# Side-chain edits in a nanobody against a Leptospira RND permease

The target is the RND transporter permease of the Hydrophobe/Amphiphile Efflux-1 (HAE1)/Heavy Metal Efflux (HME) family from Leptospira interrogans.

Target sequence: MKDVPIDAVPDITNTQVIVIAKTGSLDPEQVEKVVTFPLETELMGMPNLIDVRSVSKFGLSNISLIFKEGTDIYQARSMVLERISSAQEKLPKGISPTIVPNTTGLGEIFFIP

Starting nanobody, numbered sequentially along the chain: QVQLQESGGGLVQAGGSLRLSCAASRSILSIYRVNWYRQPPGMQRELVATITRYDYPIYADSVKGRFTISRDRARNTVYLQMNSLKPEDTGVYYCNARGDPDYPGEPDEYWGQGTQVTVSS

The predicted pose of the binder on its target:
């Protein structure tokens, strides 16, 4: 089907899970080194995962995990929680990654500019 | 602007090795990350390996221990050394560079045209 002009996708989209970690006053290099990198290393091996997109900013790590179409969102979230738990002891004290509430895809939530 | 050119693909027997190159047309100091994706026949494109702008390598489990991503900053080139290749590694390999979101005037990402890797049984 043709794409719409505003980068919208059809009603059927890839399953996405987003992980966020607030890191205090760490600069982007520190965030990447001690938070984002350990998290991505644990997360990137999950079954049905097709893309990982992350940003390390001052005080924040944001990791978007894109799974194959048809992946059960609750199964995906369960796997992500398990991997976050495995990564926890490698992270600095006081940093606890969290999963952002469920999304159904770009067409339902991210059409708004 | 930045143009990416992949090279190094080809036909190889299972167990063999290939080294893919992704050459950038200019300095990549503003590039946040460089990624290798692959698209197997009839399947969705999938992320294979990433090298961060601080040179931390990250791999999908399916290639960990077999593939190595590295960067030569003097040549503006990122490499993917692929060892112990399997038929499952067959696909078109794409280089992708993502720019720093705070760097004005640069697109969010750049894609190469892809290079075919075929691993025969």

None of these binders has been made or assayed, and all structures and binding effects are computed predictions.

## Design 1: Tyr54→Phe and Tyr56→Arg

Both edits fall in the binder's CDR2, where Tyr54 rests against target Glu29 and Glu32, and Tyr56 against target Glu32, Lys33 and Phe37. For this design, the predicted affinity improves, making it the running best.

Phe54 keeps the tyrosine's contacts and adds target Pro28. Arg56 still lies against Phe37 and the like-charged Lys33, and forms a salt bridge with Glu32. That pairing may help, but neither edit can be credited alone.

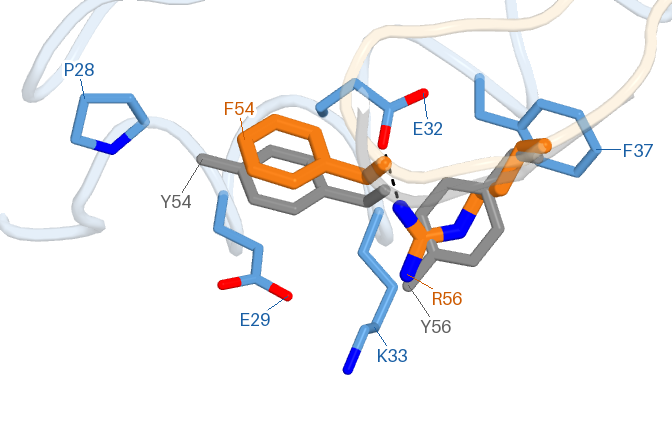
Tyr54→Phe and Tyr56→Arg, with old side chains in gray, new ones in orange, and target Pro28, Glu29, Glu32, Lys33 and Phe37 in blue. The close-ups each come from a single predicted structure, whose polar contacts are dashed; a bond that most other predictions lack is treated as absent in the text.

## Design 2: Phe54→Glu

An acid replaces the binder's Phe54, which touches target Pro28, Glu29 and Glu32. The main point is that the predicted interaction stays about the same, so the running best keeps phenylalanine.

Glu54 sits near the negative charges of Glu29 and Glu32, and binder Thr52 loses its contacts with Glu32. These changes look unfavorable and do not explain why the edit is tolerated.

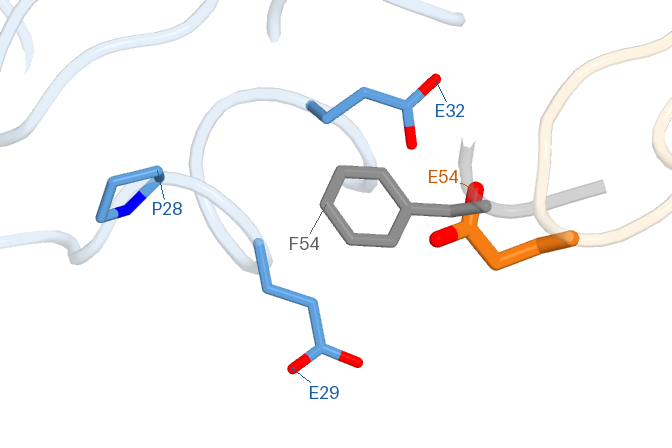
Phe54→Glu beside target Pro28, Glu29 and Glu32.

## Design 3: Ile58→Thr

The binder's Ile58, in CDR2, sits against Phe37, Glu40 and Met44 on a helical stretch of the target. With threonine here, the prediction places the design far below the running best.

Thr58 still reaches Glu40 and Met44 but loses Phe37. Threonine is branched like isoleucine but smaller and more polar, so it probably covers this largely hydrophobic patch less well.

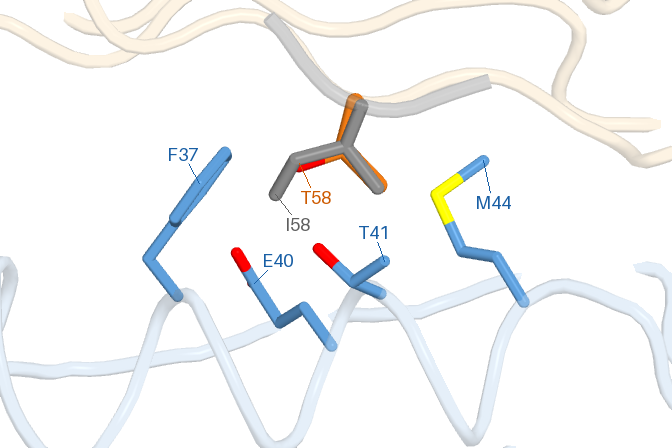
Ile58→Thr with target Phe37, Glu40, Thr41 and Met44.

## Design 4: Arg33→Leu and Arg98→Val

Two binder arginines become hydrophobic. Arg33, in CDR1, forms a salt bridge with target Glu40 and a hydrogen bond with target Ser54, while Arg98, in CDR3, lies against the like-charged target Arg53. The predicted outcome is a large loss of affinity.

The binder cannot be placed reliably on the target, so there are no new contacts to interpret, and this design alone cannot apportion the loss.

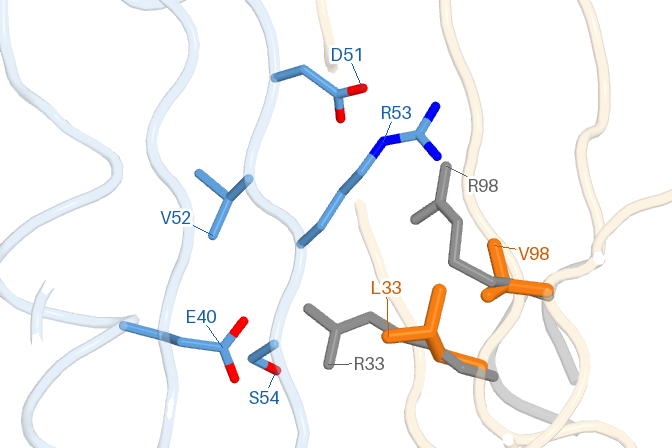
Arg33→Leu and Arg98→Val, laid onto the earlier design's pose, with target Glu40, Asp51, Val52, Arg53 and Ser54.

## Design 5: Arg33→Leu

Here only binder Arg33, the partner of target Glu40 and Ser54, is replaced. The prediction marks this design as probably a much worse binder.

Leu33 makes no consistent contact with the target, presumably because leucine offers neither a positive charge nor a side-chain hydrogen bond donor. This edit suffices for a large loss, leaving the effect of Arg98→Val unknown.

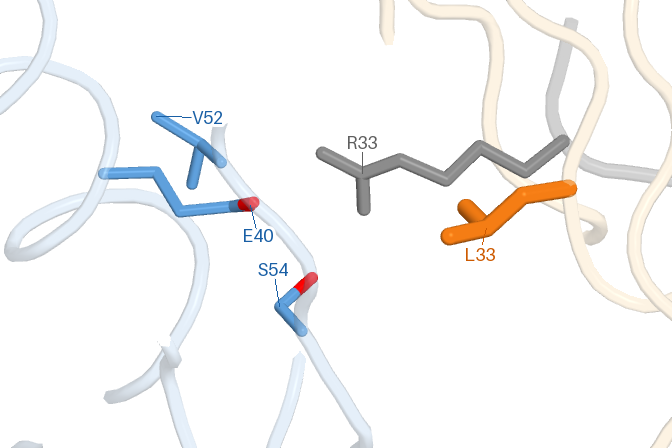
Arg33→Leu with target Glu40, Val52 and Ser54.

## Design 6: Ile58→Trp

The largest aromatic side chain replaces binder Ile58, which contacts target Phe37, Glu40 and Met44. The computed binding outlook is strongly negative.

No dependable pose emerges. Taken with the threonine result, this suggests that the patch selects for size and shape as well as hydrophobicity, and that an indole is too bulky.

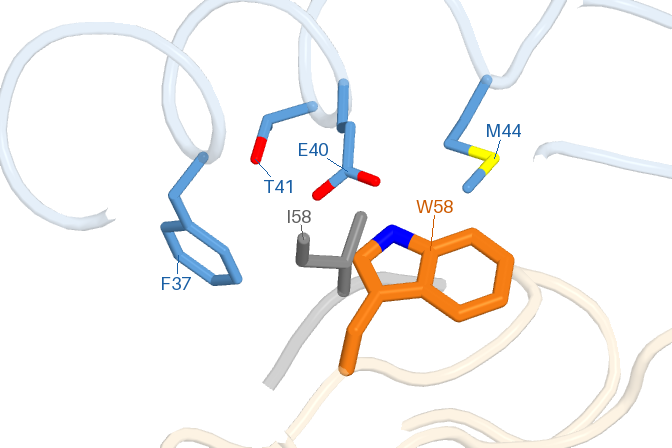
Ile58→Trp with target Phe37, Glu40, Thr41 and Met44.

## Design 7: Asp100→Val

This edit removes a negative charge from the binder's CDR3, where Asp100 has no stable contact with the target. For the valine design, the predicted affinity improves, and the edit joins the running best.

Val100 has no stable target contact either. Elsewhere, binder Arg53 and Asp61 gain salt bridges with target Glu32 and Arg83, respectively, and binder Phe54 meets target Lys33. Meanwhile Glu32 loses its contacts with binder Thr52 and its salt bridge with binder Arg56. The benefit may be indirect, since no contact at the edited position explains it.

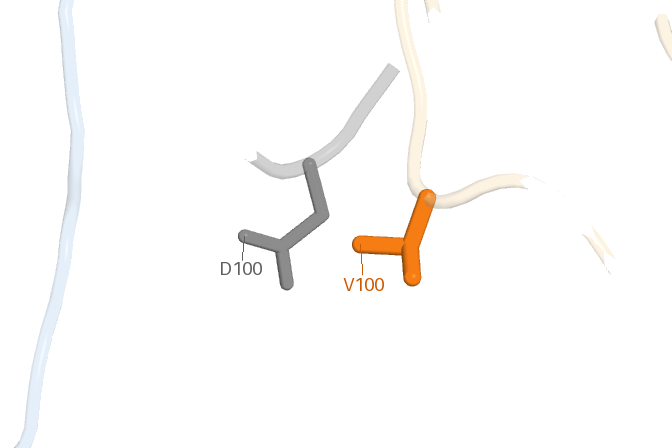
Asp100→Val, with no target residue close enough to be drawn.

## Design 8: Arg53→Leu

Leucine replaces the binder's Arg53, the CDR2 residue now paired with target Glu32. What matters here is that the edit greatly weakens the predicted interaction.

Leu53 finds no lasting partner, and binder Phe54 loses target Lys33. Binder Thr52 and Arg56 recover their bonds to Glu32, apparently without compensating, which suggests that the Arg53 salt bridge is valuable in this arrangement of the loop.

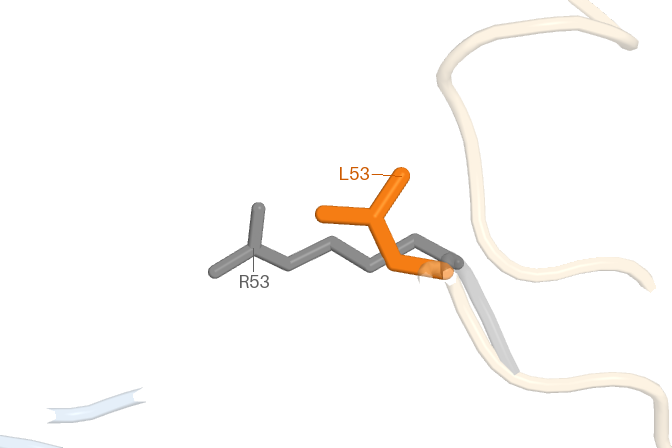
Arg53→Leu, with the old binder laid onto the new pose and no target residue near enough to show.

## Design 9: Arg56→Gly

Binder Arg56 lies along target Lys33 and Phe37 and hydrogen bonds to the Lys33 backbone. Replacing it with glycine puts the design far below the running best in predicted binding.

The bound pose is uncertain. Glycine has no side chain to cover those residues and may also loosen CDR2, either of which could account for the loss.

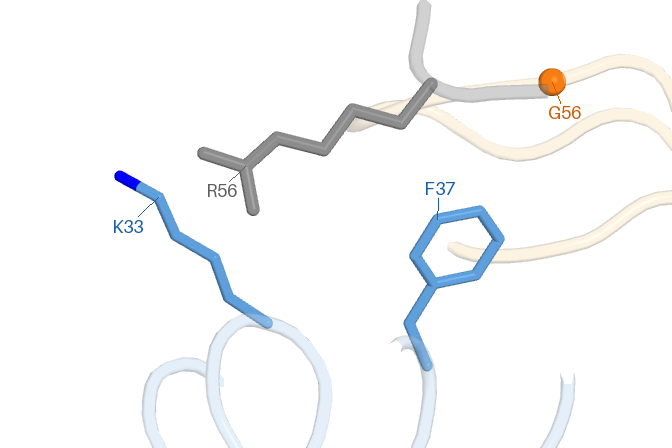
Arg56→Gly beside target Lys33 and Phe37.

## Design 10: Phe54→Arg

A positive charge replaces the ring of binder Phe54, which now touches target Glu29, Glu32 and Lys33. The predicted result is a steep drop in affinity.

Arg54 forms a salt bridge with Glu32, but the ring's packing disappears, as does the bridge from binder Arg53 to that same glutamate. Because glutamate is tolerated here in an earlier background, losing the ring is unlikely to be the whole reason. The adjacent arginines may instead compete for one partner.

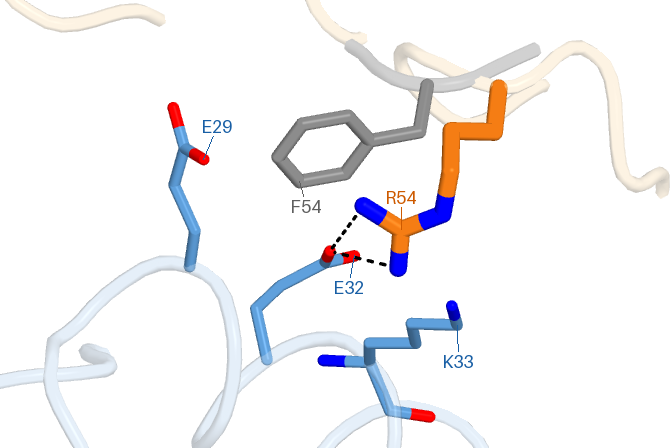
Phe54→Arg with target Glu29, Glu32 and Lys33.

## Design 11: Glu109→Leu

Glu109, in the binder's CDR3, forms a salt bridge with Arg53 on a target strand. With leucine in its place, the design is expected to be a much poorer binder.

Leu109 only grazes target Asp7, and the pose shifts. Binder Gln44, Arg53 and Phe54 lose interactions with target Glu69, Glu32 and Lys33, respectively, while binder Thr52 regains Glu32. The Glu109 salt bridge therefore seems to help orient the whole nanobody.

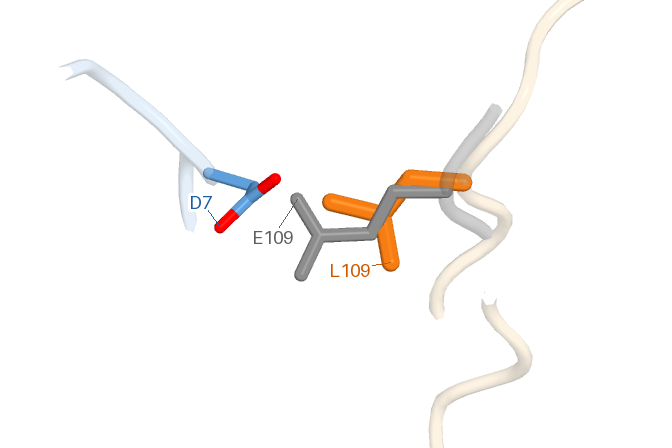
Glu109→Leu near target Asp7, with the old binder laid onto the new pose.

## Design 12: Pro57→Ala and Ile58→Ser

Two neighbors in the binder's CDR2 change together: Pro57, which just brushes target Phe37, and Ile58, which covers target Phe37, Glu40 and Met44. The outlook for predicted binding is much worse.

Ala57 keeps the marginal contact, while Ser58 trades the hydrophobic packing for a hydrogen bond to target Thr41. A poor trade would fit the threonine result, although losing proline's rigidity may also contribute.

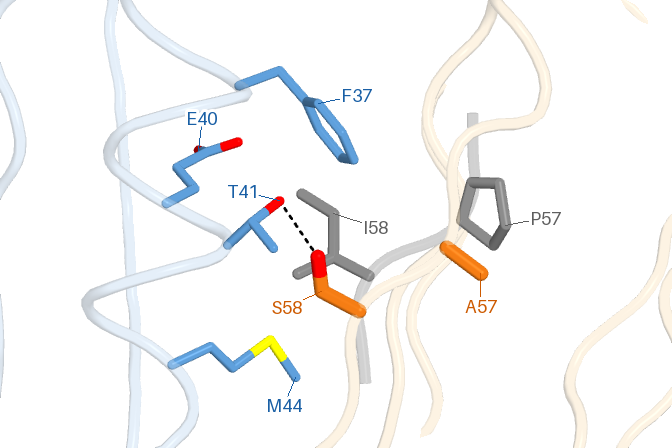
Pro57→Ala and Ile58→Ser with target Phe37, Glu40, Thr41 and Met44.

## Design 13: Ile58→Tyr

Tyrosine takes the place of binder Ile58 opposite target Phe37, Glu40 and Met44. For this design, the computed affinity declines sharply.

The prediction settles on no trustworthy pose. As with tryptophan, a large, flat ring may not fit where a compact aliphatic side chain does.

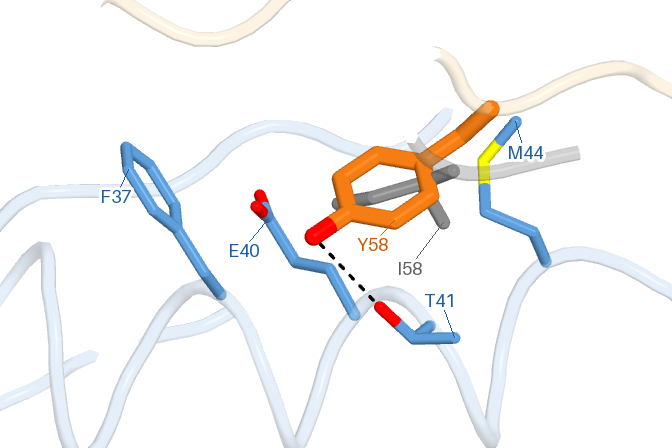
Ile58→Tyr with target Phe37, Glu40, Thr41 and Met44.

## Design 14: Ile58→Lys

This edit puts a flexible, positive side chain where binder Ile58 meets target Phe37, Glu40 and Met44. The central finding is a much weaker predicted interaction.

Lysine could in principle pair with Glu40, but there is no reliable pose to show it. A charge is probably costly beside Phe37 and Met44, and the running best keeps isoleucine.

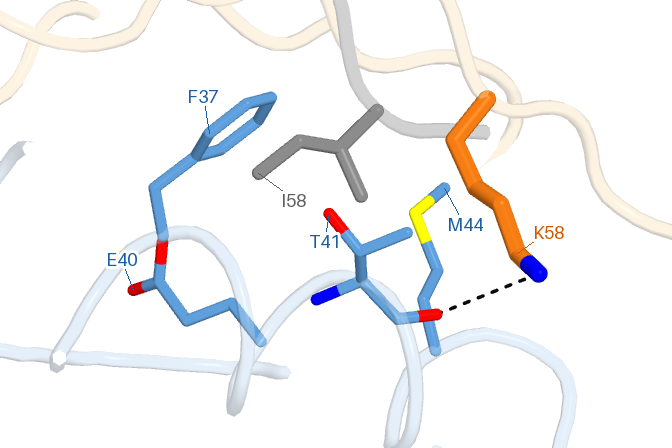
Ile58→Lys with target Phe37, Glu40, Thr41 and Met44.

## Design 15: Thr52→Phe

Thr52, in the binder's CDR2, makes only glancing contact with target Glu32 and Phe37. With phenylalanine here, predicted binding ranks above the running best, and the edit is carried forward.

Phe52 rests against target Glu32, Phe37 and Glu40. Binder Phe54 exchanges target Glu29 for Phe37, and binder Ile58 adds target Thr41, although binder Asp61 loses its bridge to target Arg83. The ring plausibly fills space that threonine leaves open, extending the packing around Phe37.

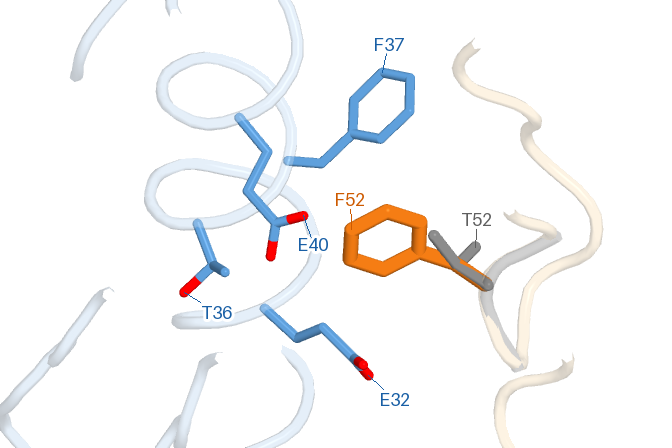
Thr52→Phe with target Glu32, Thr36, Phe37 and Glu40, the old binder laid onto the new pose.

## Design 16: Phe52→Lys

Lysine replaces binder Phe52 amid target Glu32, Phe37 and Glu40. The predicted outcome is a large loss of affinity, so phenylalanine stays.

Lys52 forms salt bridges with both glutamates and a hydrogen bond with target Ser54, and binder Asp61 and Arg98 pair with target Arg83 and Asp51. However, binder Phe54 trades target Phe37 for Glu29, and binder Gln44 loses target Asn14 and Ile50. The new bonds may not repay the lost packing and the cost of stripping water from a charge.

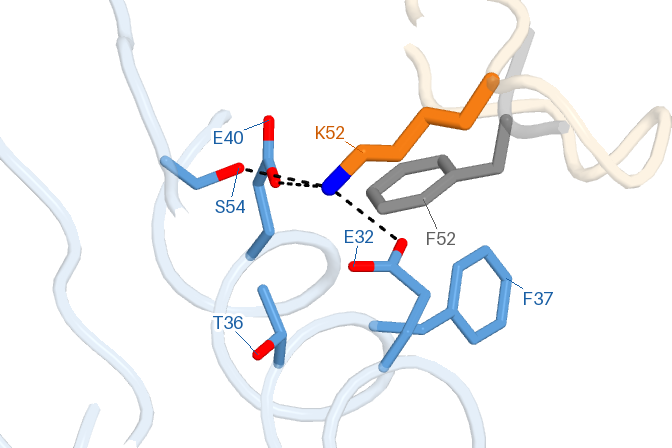
Phe52→Lys with target Glu32, Thr36, Phe37, Glu40 and Ser54.

## What the predictions favor

The best overall is design 15, which combines Thr52→Phe, Tyr54→Phe, Tyr56→Arg and Asp100→Val. It is predicted to bind far better than the starting nanobody, with a confidently modelled interface.

Final sequence: QVQLQESGGGLVQAGGSLRLSCAASRSILSIYRVNWYRQPPGMQRELVATIFRFDRPIYADSVKGRFTISRDRARNTVYLQMNSLKPEDTGVYYCNARGVPDYPGEPDEYWGQGTQVTVSS

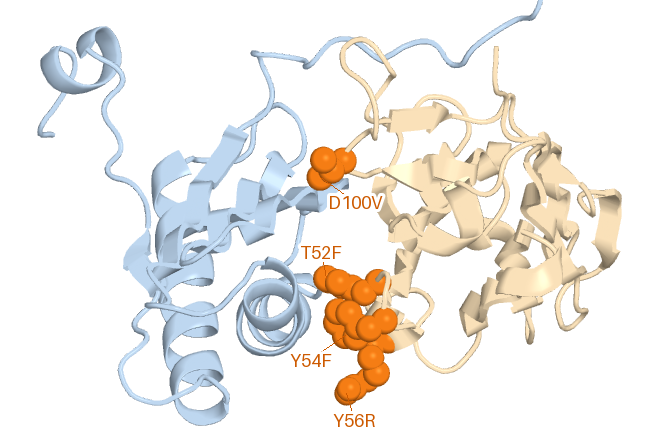
The final complex, with the target in pale blue, the binder in pale orange and side chains that differ from the start as orange spheres.

The predictions favor a CDR2 that packs around target Phe37, with phenylalanine at binder position 52, isoleucine at 58 and a substantial side chain such as arginine at 56. Position 54 accepts phenylalanine and, in an earlier background, glutamate. In CDR3, valine is preferred to aspartate at 100, for unclear reasons.

Around this core they favor three salt bridges: binder Arg33 to target Glu40, binder Arg53 to target Glu32, and binder Glu109 to target Arg53. The binder's framework residues Tyr37, Gln44, Glu46 and Leu47, along with its Arg98, line the target strand from Ile50 to Arg53, but their individual importance is untested.

The predictions disfavor leucine in place of the three bridging residues, glycine at 56, and small polar, aromatic or positive side chains at 58. They also disfavor lysine at 52 and arginine at 54, even though both form salt bridges: a nearby target glutamate is not reason enough to add a positive charge.